# Single replacements in a nanobody against a Nitrospirota cyclase

The target was a cyclase from Nitrospirota, or possibly one domain of it.

Target sequence: MDMPTYMLMRLKVRDFFTWKKIYDTQLMKRIEVGLIEKYLFQGTDDTTEVTILYQAKDLARARAFSASPELRERMEKAGVVKGPEIYFLNSYSEAVAMASGF

Starting nanobody (numbered sequentially, not by an antibody scheme): QVQLVESGGGLVQAGGSLRLSCAASGITSSIDATGWYRQAPGKERELVAGIVTSNGAAYYADSVKGRFTISRDNAKNTVYLQMNSLKPEDTAVYYCAAVDLRRNGLRYWGQGTQVTVSS

Backbone model:
């Protein structure tokens, strides 16, 4: 039984709605690499600051995708001006719950 | 629970056109996106095109951009793949898949339809 792994991505975009249109076209591609969006956040003081939390169902594919020229190209076309900053994360709280919460 | 049935495959000359259909039944309100995949003999199944149910945003693989068009008829719960300017390398079994994001991206698959493009 694999513990849930997550990918956090932070970026700044030129225009949120232009970026969101292109982002939405990539839904099926994200599924291919095992990335399931859990939250899409905008900064409370700046809606062009975007943070996304994914569950990563296939860590190896997600790592390869995050490093791919394809992603870099999509980010440039979508108007990303800073980032992406990408972090792969384990859920400490879920790990503790599984180890102790019968 | 979603069932998918593909149709529209067949044999066509290079440069020709085909239109594939993917009819969905069952709990179709759970479908967040529908995609077309293809698998040629000895190759891995690859995503060709996809469409988001809520807003119609469409994805295309680079190899088919400008030649294939994905669309959805909401009233019929049917997704279409219009394939133009077909090439022999488009020969494959084409599968549709529906995605339920509430179930961690669970995919429901159709049985596939053969597309053969002769030179």
């Amino acid at each position: 039984m694999d513990m849930p792994t997550y990918m956090l991505m932070r970026l700044k975009v030129r225009d949120f709605f232009t970026w969101k249109k292109i982002y939405d076209t990539q839904l099926m591609k994200r599924i291919e690499v095992g990335l399931i969006e859990k939250y899409l956040f905008q900064g409370t003081d700046d809606t062009t600051e975007v943070t996304i939390l994914y569950q990563a169902k296939d860590l190896a594919r997600a790592r390869a995708f995050s490093a791919s020229p394809e992603l870099r190209e999509r980010m440039e076309k979508a108007g990303v001006v800073k980032g992406p900053e990408i972090y792969f994360l384990n859920s400490y709280s879920e790990a503790v719950a599984m180890a102790s919460g019968f | 629970q979603v069932q998918l049935v593909e149709s529209g495959g067949g044999l066509v000359q290079a440069g020709g056109s085909l239109r594939l259909s993917c009819a969905a039944s069952g709990i179709t309100s759970s479908i967040d996106a529908t995609g077309w995949y293809r698998q040629a003999p000895g190759k891995e199944r690859e995503l060709v095109a996809g469409i988001v149910t809520s807003n119609g945003a469409a994805y295309y693989a680079d190899s088919v951009k400008g030649r294939f068009t994905i669309s959805r008829d909401n009233a019929k719960n049917t997704v279409y793949l219009q394939m133009n300017s077909l090439k022999p390398e488009d020969t494959a079994v084409y599968y549709c898949a529906a995605v339920d994001l509430r179930r961690n991206g669970l995919r429901y698959w159709g049985q596939g339809t053969q597309v053969t493009v002769s030179s």

All structures and outcomes described here were predicted by computation, and none was tested experimentally.

## G105V

Checked in silico, G105V in the binder's CDR3 looked like a downgrade from the starting sequence, which remained the working design. Glycine had grazed target I31 and I36, whereas valine grazed only I31. Binder N104 also lost its hydrogen bonds to target K38 and K57, and binder R107 no longer lay against target I31. The loop may have needed glycine's backbone freedom to position these neighbors.

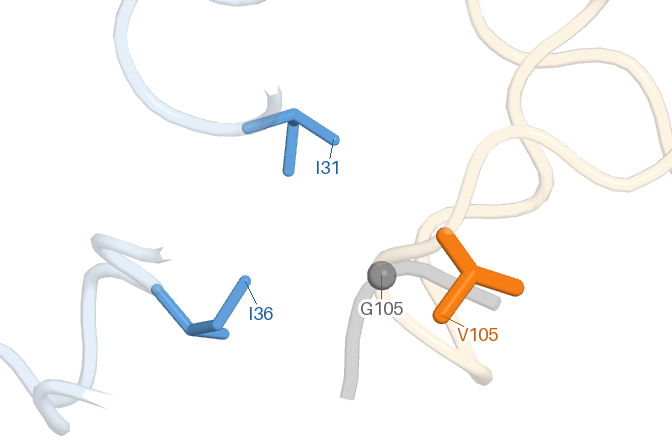
G105V beside target I31 and I36, with the old side chain gray, the new one orange and target residues blue, as in all close-ups. These views use one predicted model apiece and draw its polar contacts as dashes; the text follows the consensus of the predictions, so the two can differ.

## N104D

Taken on its own, N104D in CDR3 appeared to favor predicted binding. Asparagine had made a hydrogen bond to target K38 and a backbone hydrogen bond to target K57. Aspartate formed salt bridges with these lysines instead. It probably helped by bringing a complementary negative charge to a positive patch with almost no change in size. This variant became the working design.

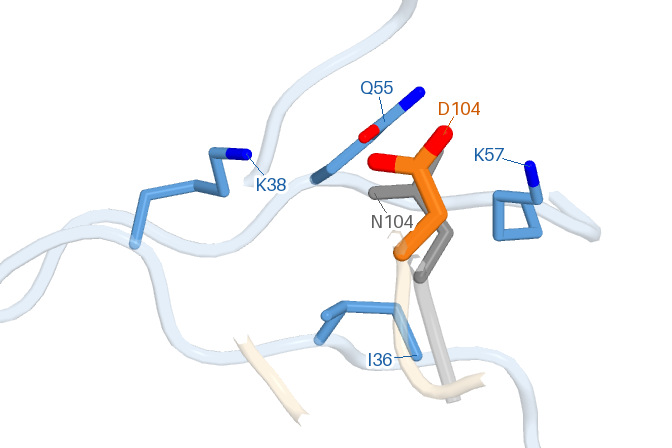
N104D with target I36, K38, Q55 and K57.

## A57T

A57T in CDR2 merited a look because it impaired modelled binding, and it was not kept. Alanine and threonine each rested against D24 and T25 on the target helix, so the contacts did not explain the decline. A branched, polar side chain may simply have fitted less comfortably there than a methyl group.

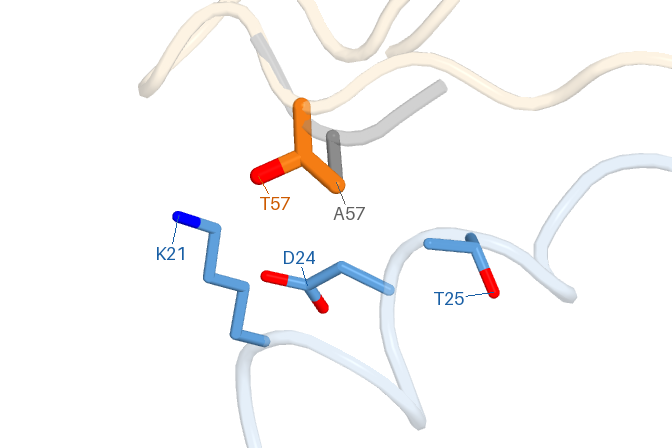
A57T with target K21, D24 and T25.

## V52R

After V52R in CDR2, the binder was predicted to hold the target about as tightly as the working design did. Arginine preserved valine's packing against target D24 and L27 and added a salt bridge to D24. It also brought positive charge close to target K20 and R30, so attraction and repulsion may have cancelled. Valine was retained.

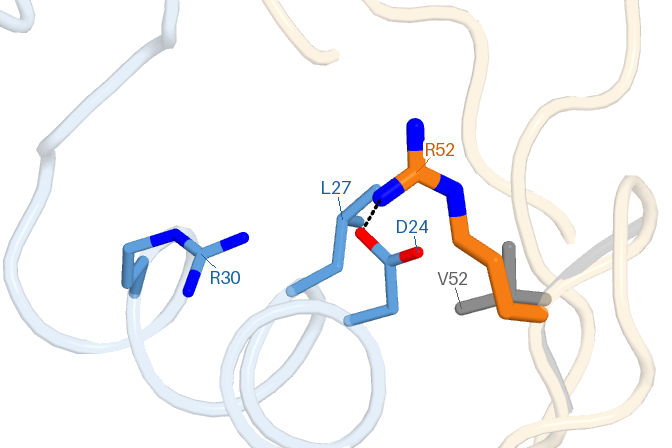
V52R with target D24, L27 and R30.

## L101N

With L101N present in CDR3, the binder's hold was expected to loosen. Leucine had packed against target L27, whereas asparagine made a hydrogen bond to the backbone of target E37. Binder A33 and V52 lost their packing against L27 as well. The new polar contact apparently could not make up for the disrupted hydrophobic cluster, and leucine stayed.

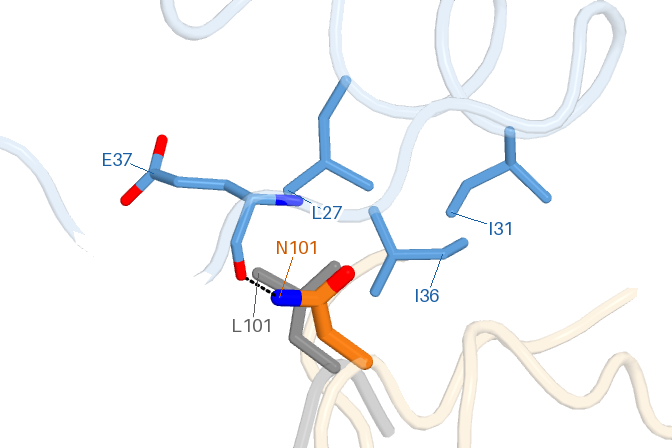
L101N with target L27, I31, I36 and E37.

## G50Y

For G50Y in CDR2, the computed verdict on binding was much worse. Glycine had only brushed target M28. Tyrosine packed against target L27 and M28 and was modelled with backbone partners for hydrogen bonding from target D24 through M28. However, binder A33 lost contact with L27 and M28, and binder V52 with L27. The ring probably took up room that the helix needed to settle against the nanobody. The variant was discarded.

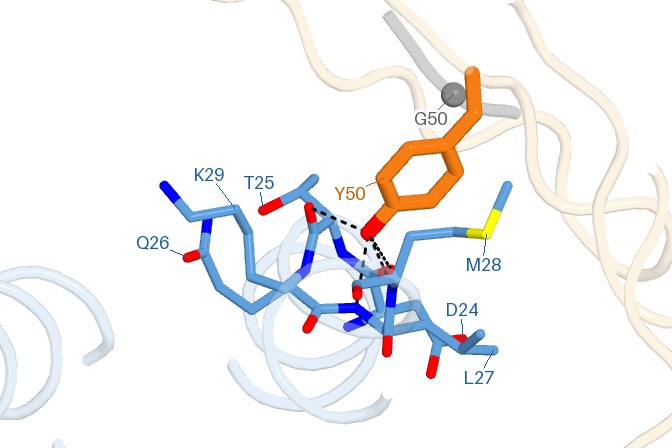
G50Y with the target segment from D24 to K29.

## A33I

When modelled, A33I in CDR1 looked like a severe downgrade and was not carried forward. Alanine had nestled against target L27 and M28, but with isoleucine the complex could not be placed reliably, leaving no new contacts to interpret. Isoleucine suits such partners chemically, so the likely problem was too little space.

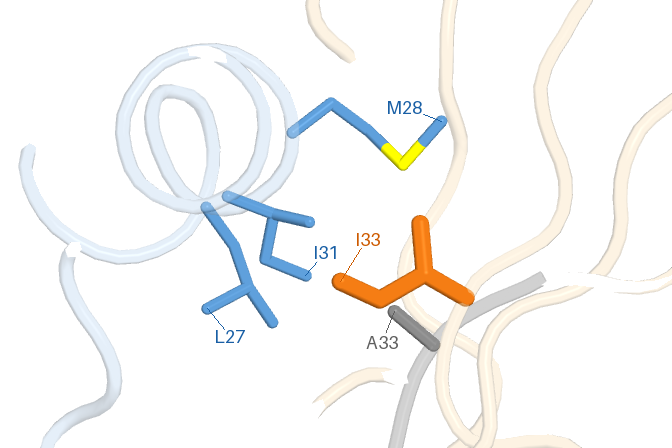
A33I with target L27, M28 and I31.

## G35F

By itself, G35F in CDR1 appeared to disfavor binding in the model. Glycine had made only marginal contact with target M28. Phenylalanine packed against target M28 and I31, but the binder sat on the target in a different pose. The original arrangement probably had no room for the ring, and the working design kept its glycine.

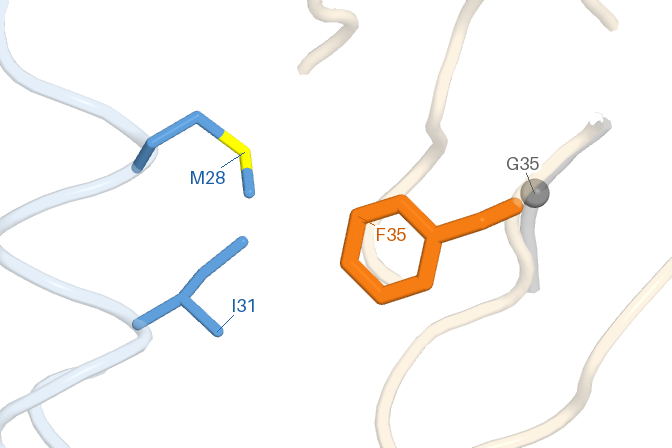
G35F with target M28 and I31, with the old binder superimposed on the new pose.

## Y59W

Y59W in CDR2 was of interest because it left predicted binding about where it was. In the working design, tyrosine lay against target T25 and K29, and tryptophan did the same. Elsewhere, binder L101 lost its packing against target L27. Either aromatic ring seemed able to cover this part of the helix, but the larger one brought no net benefit and was not adopted.

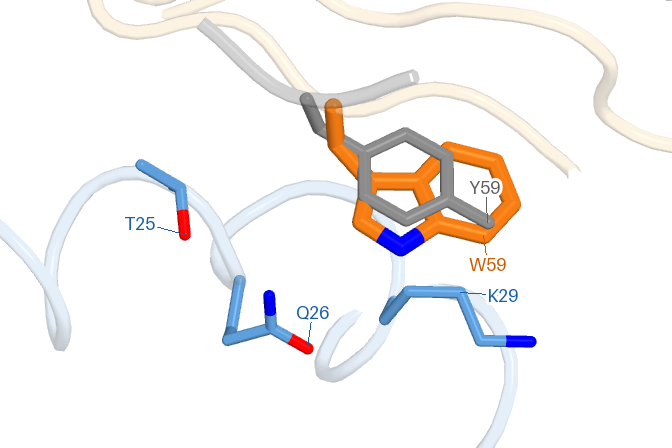
Y59W with target T25, Q26 and K29.

## R107I

After R107I in CDR3, the binder was predicted to grip the target more tightly than the working design did. Arginine had packed against target I31 and formed a salt bridge with target E32. Isoleucine kept the packing and gave up the salt bridge, while binder D104 gained a backbone hydrogen bond to target K57. A compact hydrophobic partner for I31, perhaps with a better seated loop, seemed to be worth more than the ion pair. The working design now carried N104D and R107I.

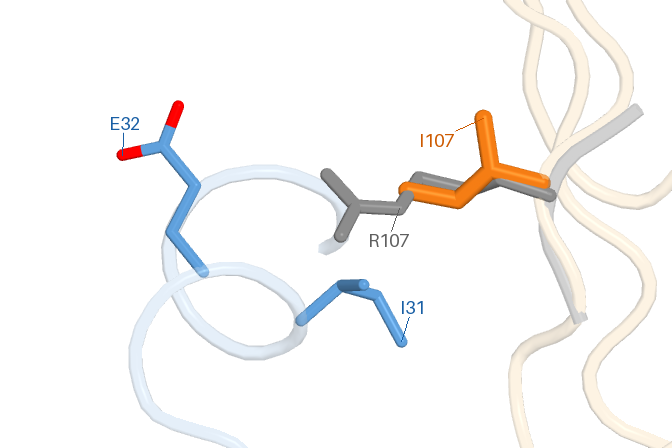
R107I with target I31 and E32.

## G35D

Provided G35D was present in CDR1, the binder's hold was expected to loosen sharply. Glycine had just reached target M28, and the aspartate variant yielded no trustworthy arrangement of the complex. As with phenylalanine, an added side chain probably crowded the site, here with the further cost of burying a charge beside methionine. The replacement was dropped.

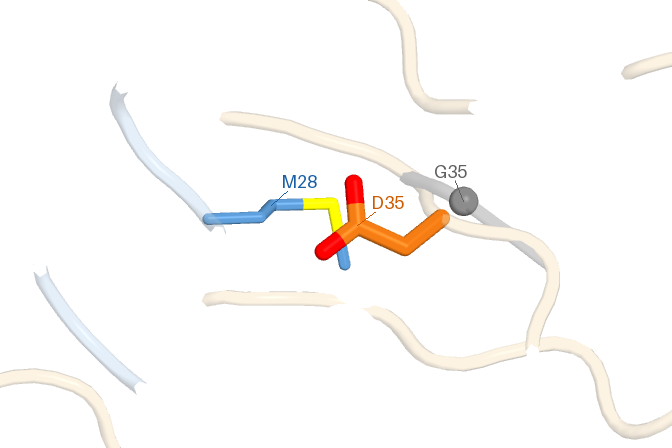
G35D with target M28, with the variant superimposed on the earlier design's pose.

## N55E

The verdict for N55E in CDR2 was weaker predicted binding. Asparagine had hydrogen-bonded to target D24, whereas glutamate made no consistent contact with the target. Binder A57 also lost its packing against target K21. Glutamate lacks the amide's hydrogen-bond donor and would be repelled by D24, which plausibly accounted for the loss. Asparagine was kept.

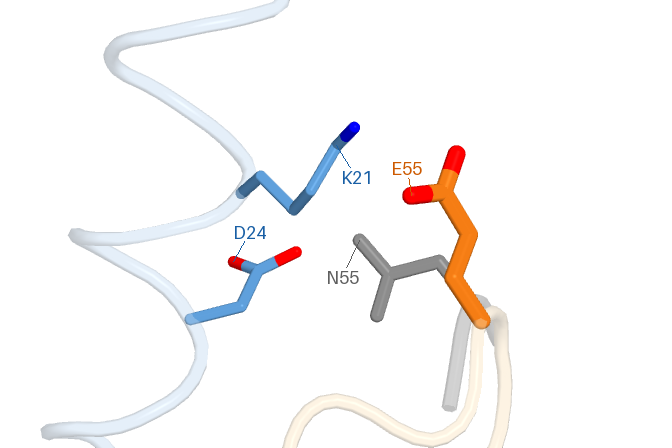
N55E with target K21 and D24.

## L101K

Assessed in silico, L101K in CDR3 looked like a major downgrade and was set aside. Lysine still lay against target L27, as leucine had. However, binder V52 lost contact with L27, and binder A57 with target D24 and T25. Together with L101N, this suggested that merely reaching L27 was not enough, and that a polar or charged group here unsettled the neighboring packing.

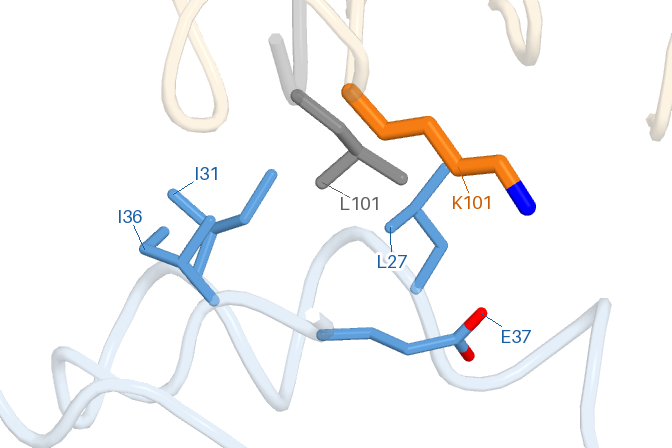
L101K with target L27, I31, I36 and E37.

## V52G

In isolation, V52G in CDR2 appeared to disfavor modelled binding strongly, so valine stayed. Its packing against target D24 and L27 disappeared, and glycine formed no lasting contact. Binder N55 came to rest against D24, but binder Y37 lost its hydrogen bond to target E32, and binder A57 no longer packed against target K21. Since arginine had been tolerated, the position seemed to need a side chain that filled the space beside D24 and L27.

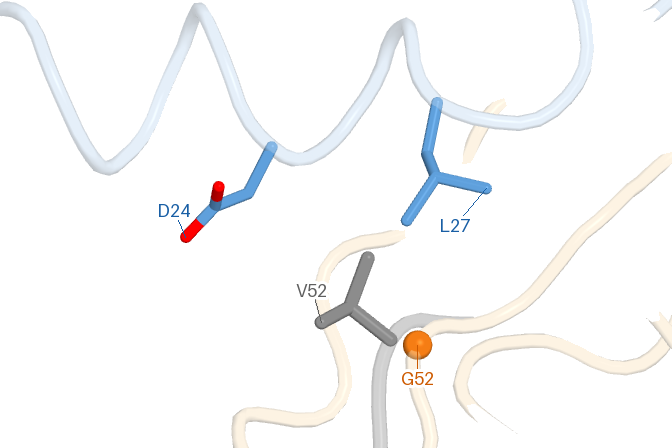
V52G with target D24 and L27.

## G35E

G35E in CDR1 deserved a look because it greatly impaired predicted binding, and it was not retained. Where glycine had lightly touched target M28, glutamate left the model without a dependable binding geometry. Aromatic and acidic side chains had all fared worse than glycine, the acidic ones by more. This was consistent with a cramped site that was especially hostile to negative charge.

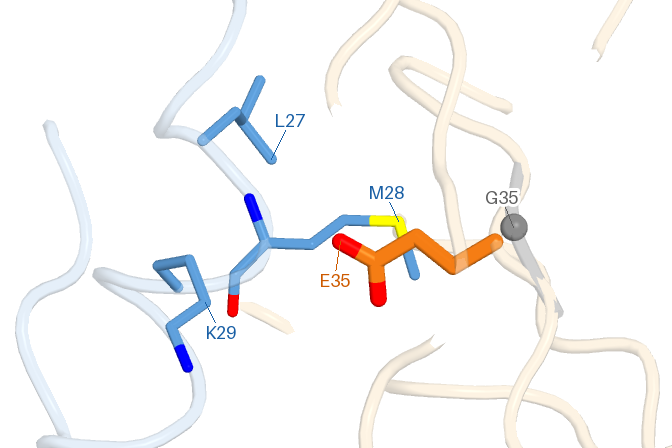
G35E with target L27, M28 and K29, with the variant superimposed on the earlier design's pose.

## D32N

Following D32N in the binder's CDR1, the computed hold on the target was about as tight as that of the working design. Aspartate and asparagine each only skimmed target L27, suggesting that the charge at this peripheral position mattered little. The working design was left unchanged.

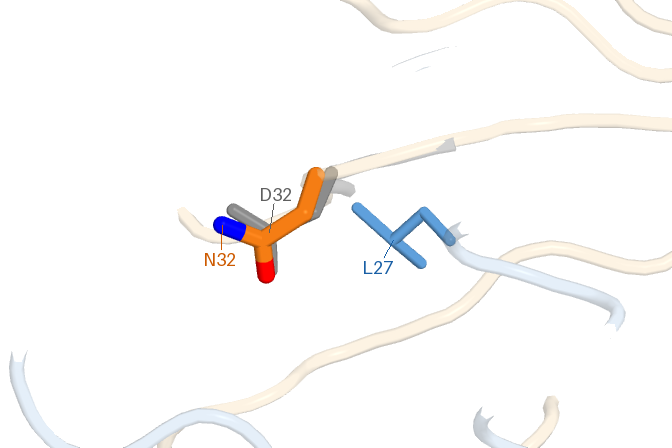
D32N with target L27.

## D100S

With D100S in place in CDR3, the binder's hold was expected to tighten. Neither aspartate nor serine made a persistent contact with the target, so the contacts did not explain the gain. An indirect effect was possible, because the position lies between binder V99, which faced target M28 and I31, and binder L101, which faced target L27. The replacement was carried forward.

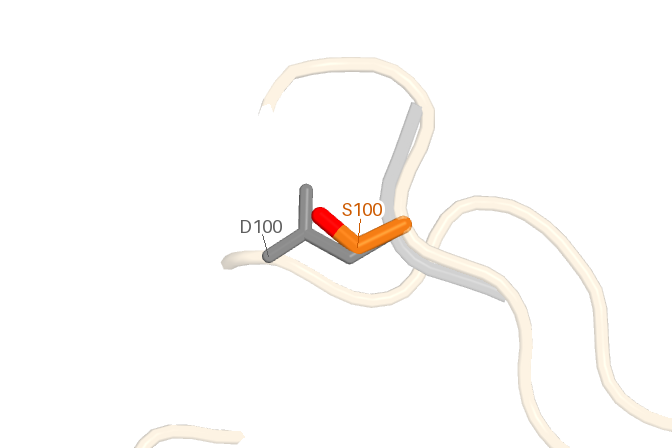
D100S, with no target residue near enough to be drawn.

## The final design

The best design overall combined D100S, N104D and R107I, all in CDR3. It was predicted to bind far better than the starting nanobody, and its interface was modelled with confidence.

Final sequence: QVQLVESGGGLVQAGGSLRLSCAASGITSSIDATGWYRQAPGKERELVAGIVTSNGAAYYADSVKGRFTISRDNAKNTVYLQMNSLKPEDTAVYYCAAVSLRRDGLIYWGQGTQVTVSS

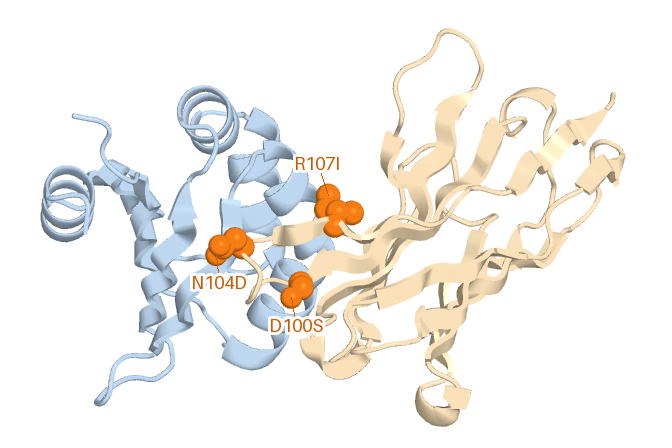
The whole final complex, with the target pale blue, the binder pale orange and the side chains that differ from the start shown as orange spheres.

## What the predictions favored

The interface centered on the target's helical residues L27, M28 and I31, and the predictions favored a close nonpolar fit around them. Binder A33 met L27 and M28, V99 met M28 and I31, L101 met L27, and I107 met I31. Position 52 needed enough side chain to reach target D24 and L27, which valine or arginine supplied. Small residues were preferred at binder G35, G50, A33 and A57, and glycine at 105.

Around this core, the predictions favored aspartate at binder 104 for target K38 and K57, and a neutral hydrogen-bond donor at binder 55 for target D24. Either aromatic residue tried at binder 59 served for target T25 and K29, and serine was preferred to aspartate at binder 100. In the framework, binder Y37 hydrogen-bonded to target E32 and binder L47 lay against target M28 and K29, although these binder positions, like V99, were never varied.

The changes to avoid, according to the models, were added bulk at the small binder positions, acidic residues at 35 or 55, polar or charged residues at 101, and loss of the side chain at 52. New contacts brought no predicted advantage where they came at the expense of the existing fit against the target helix.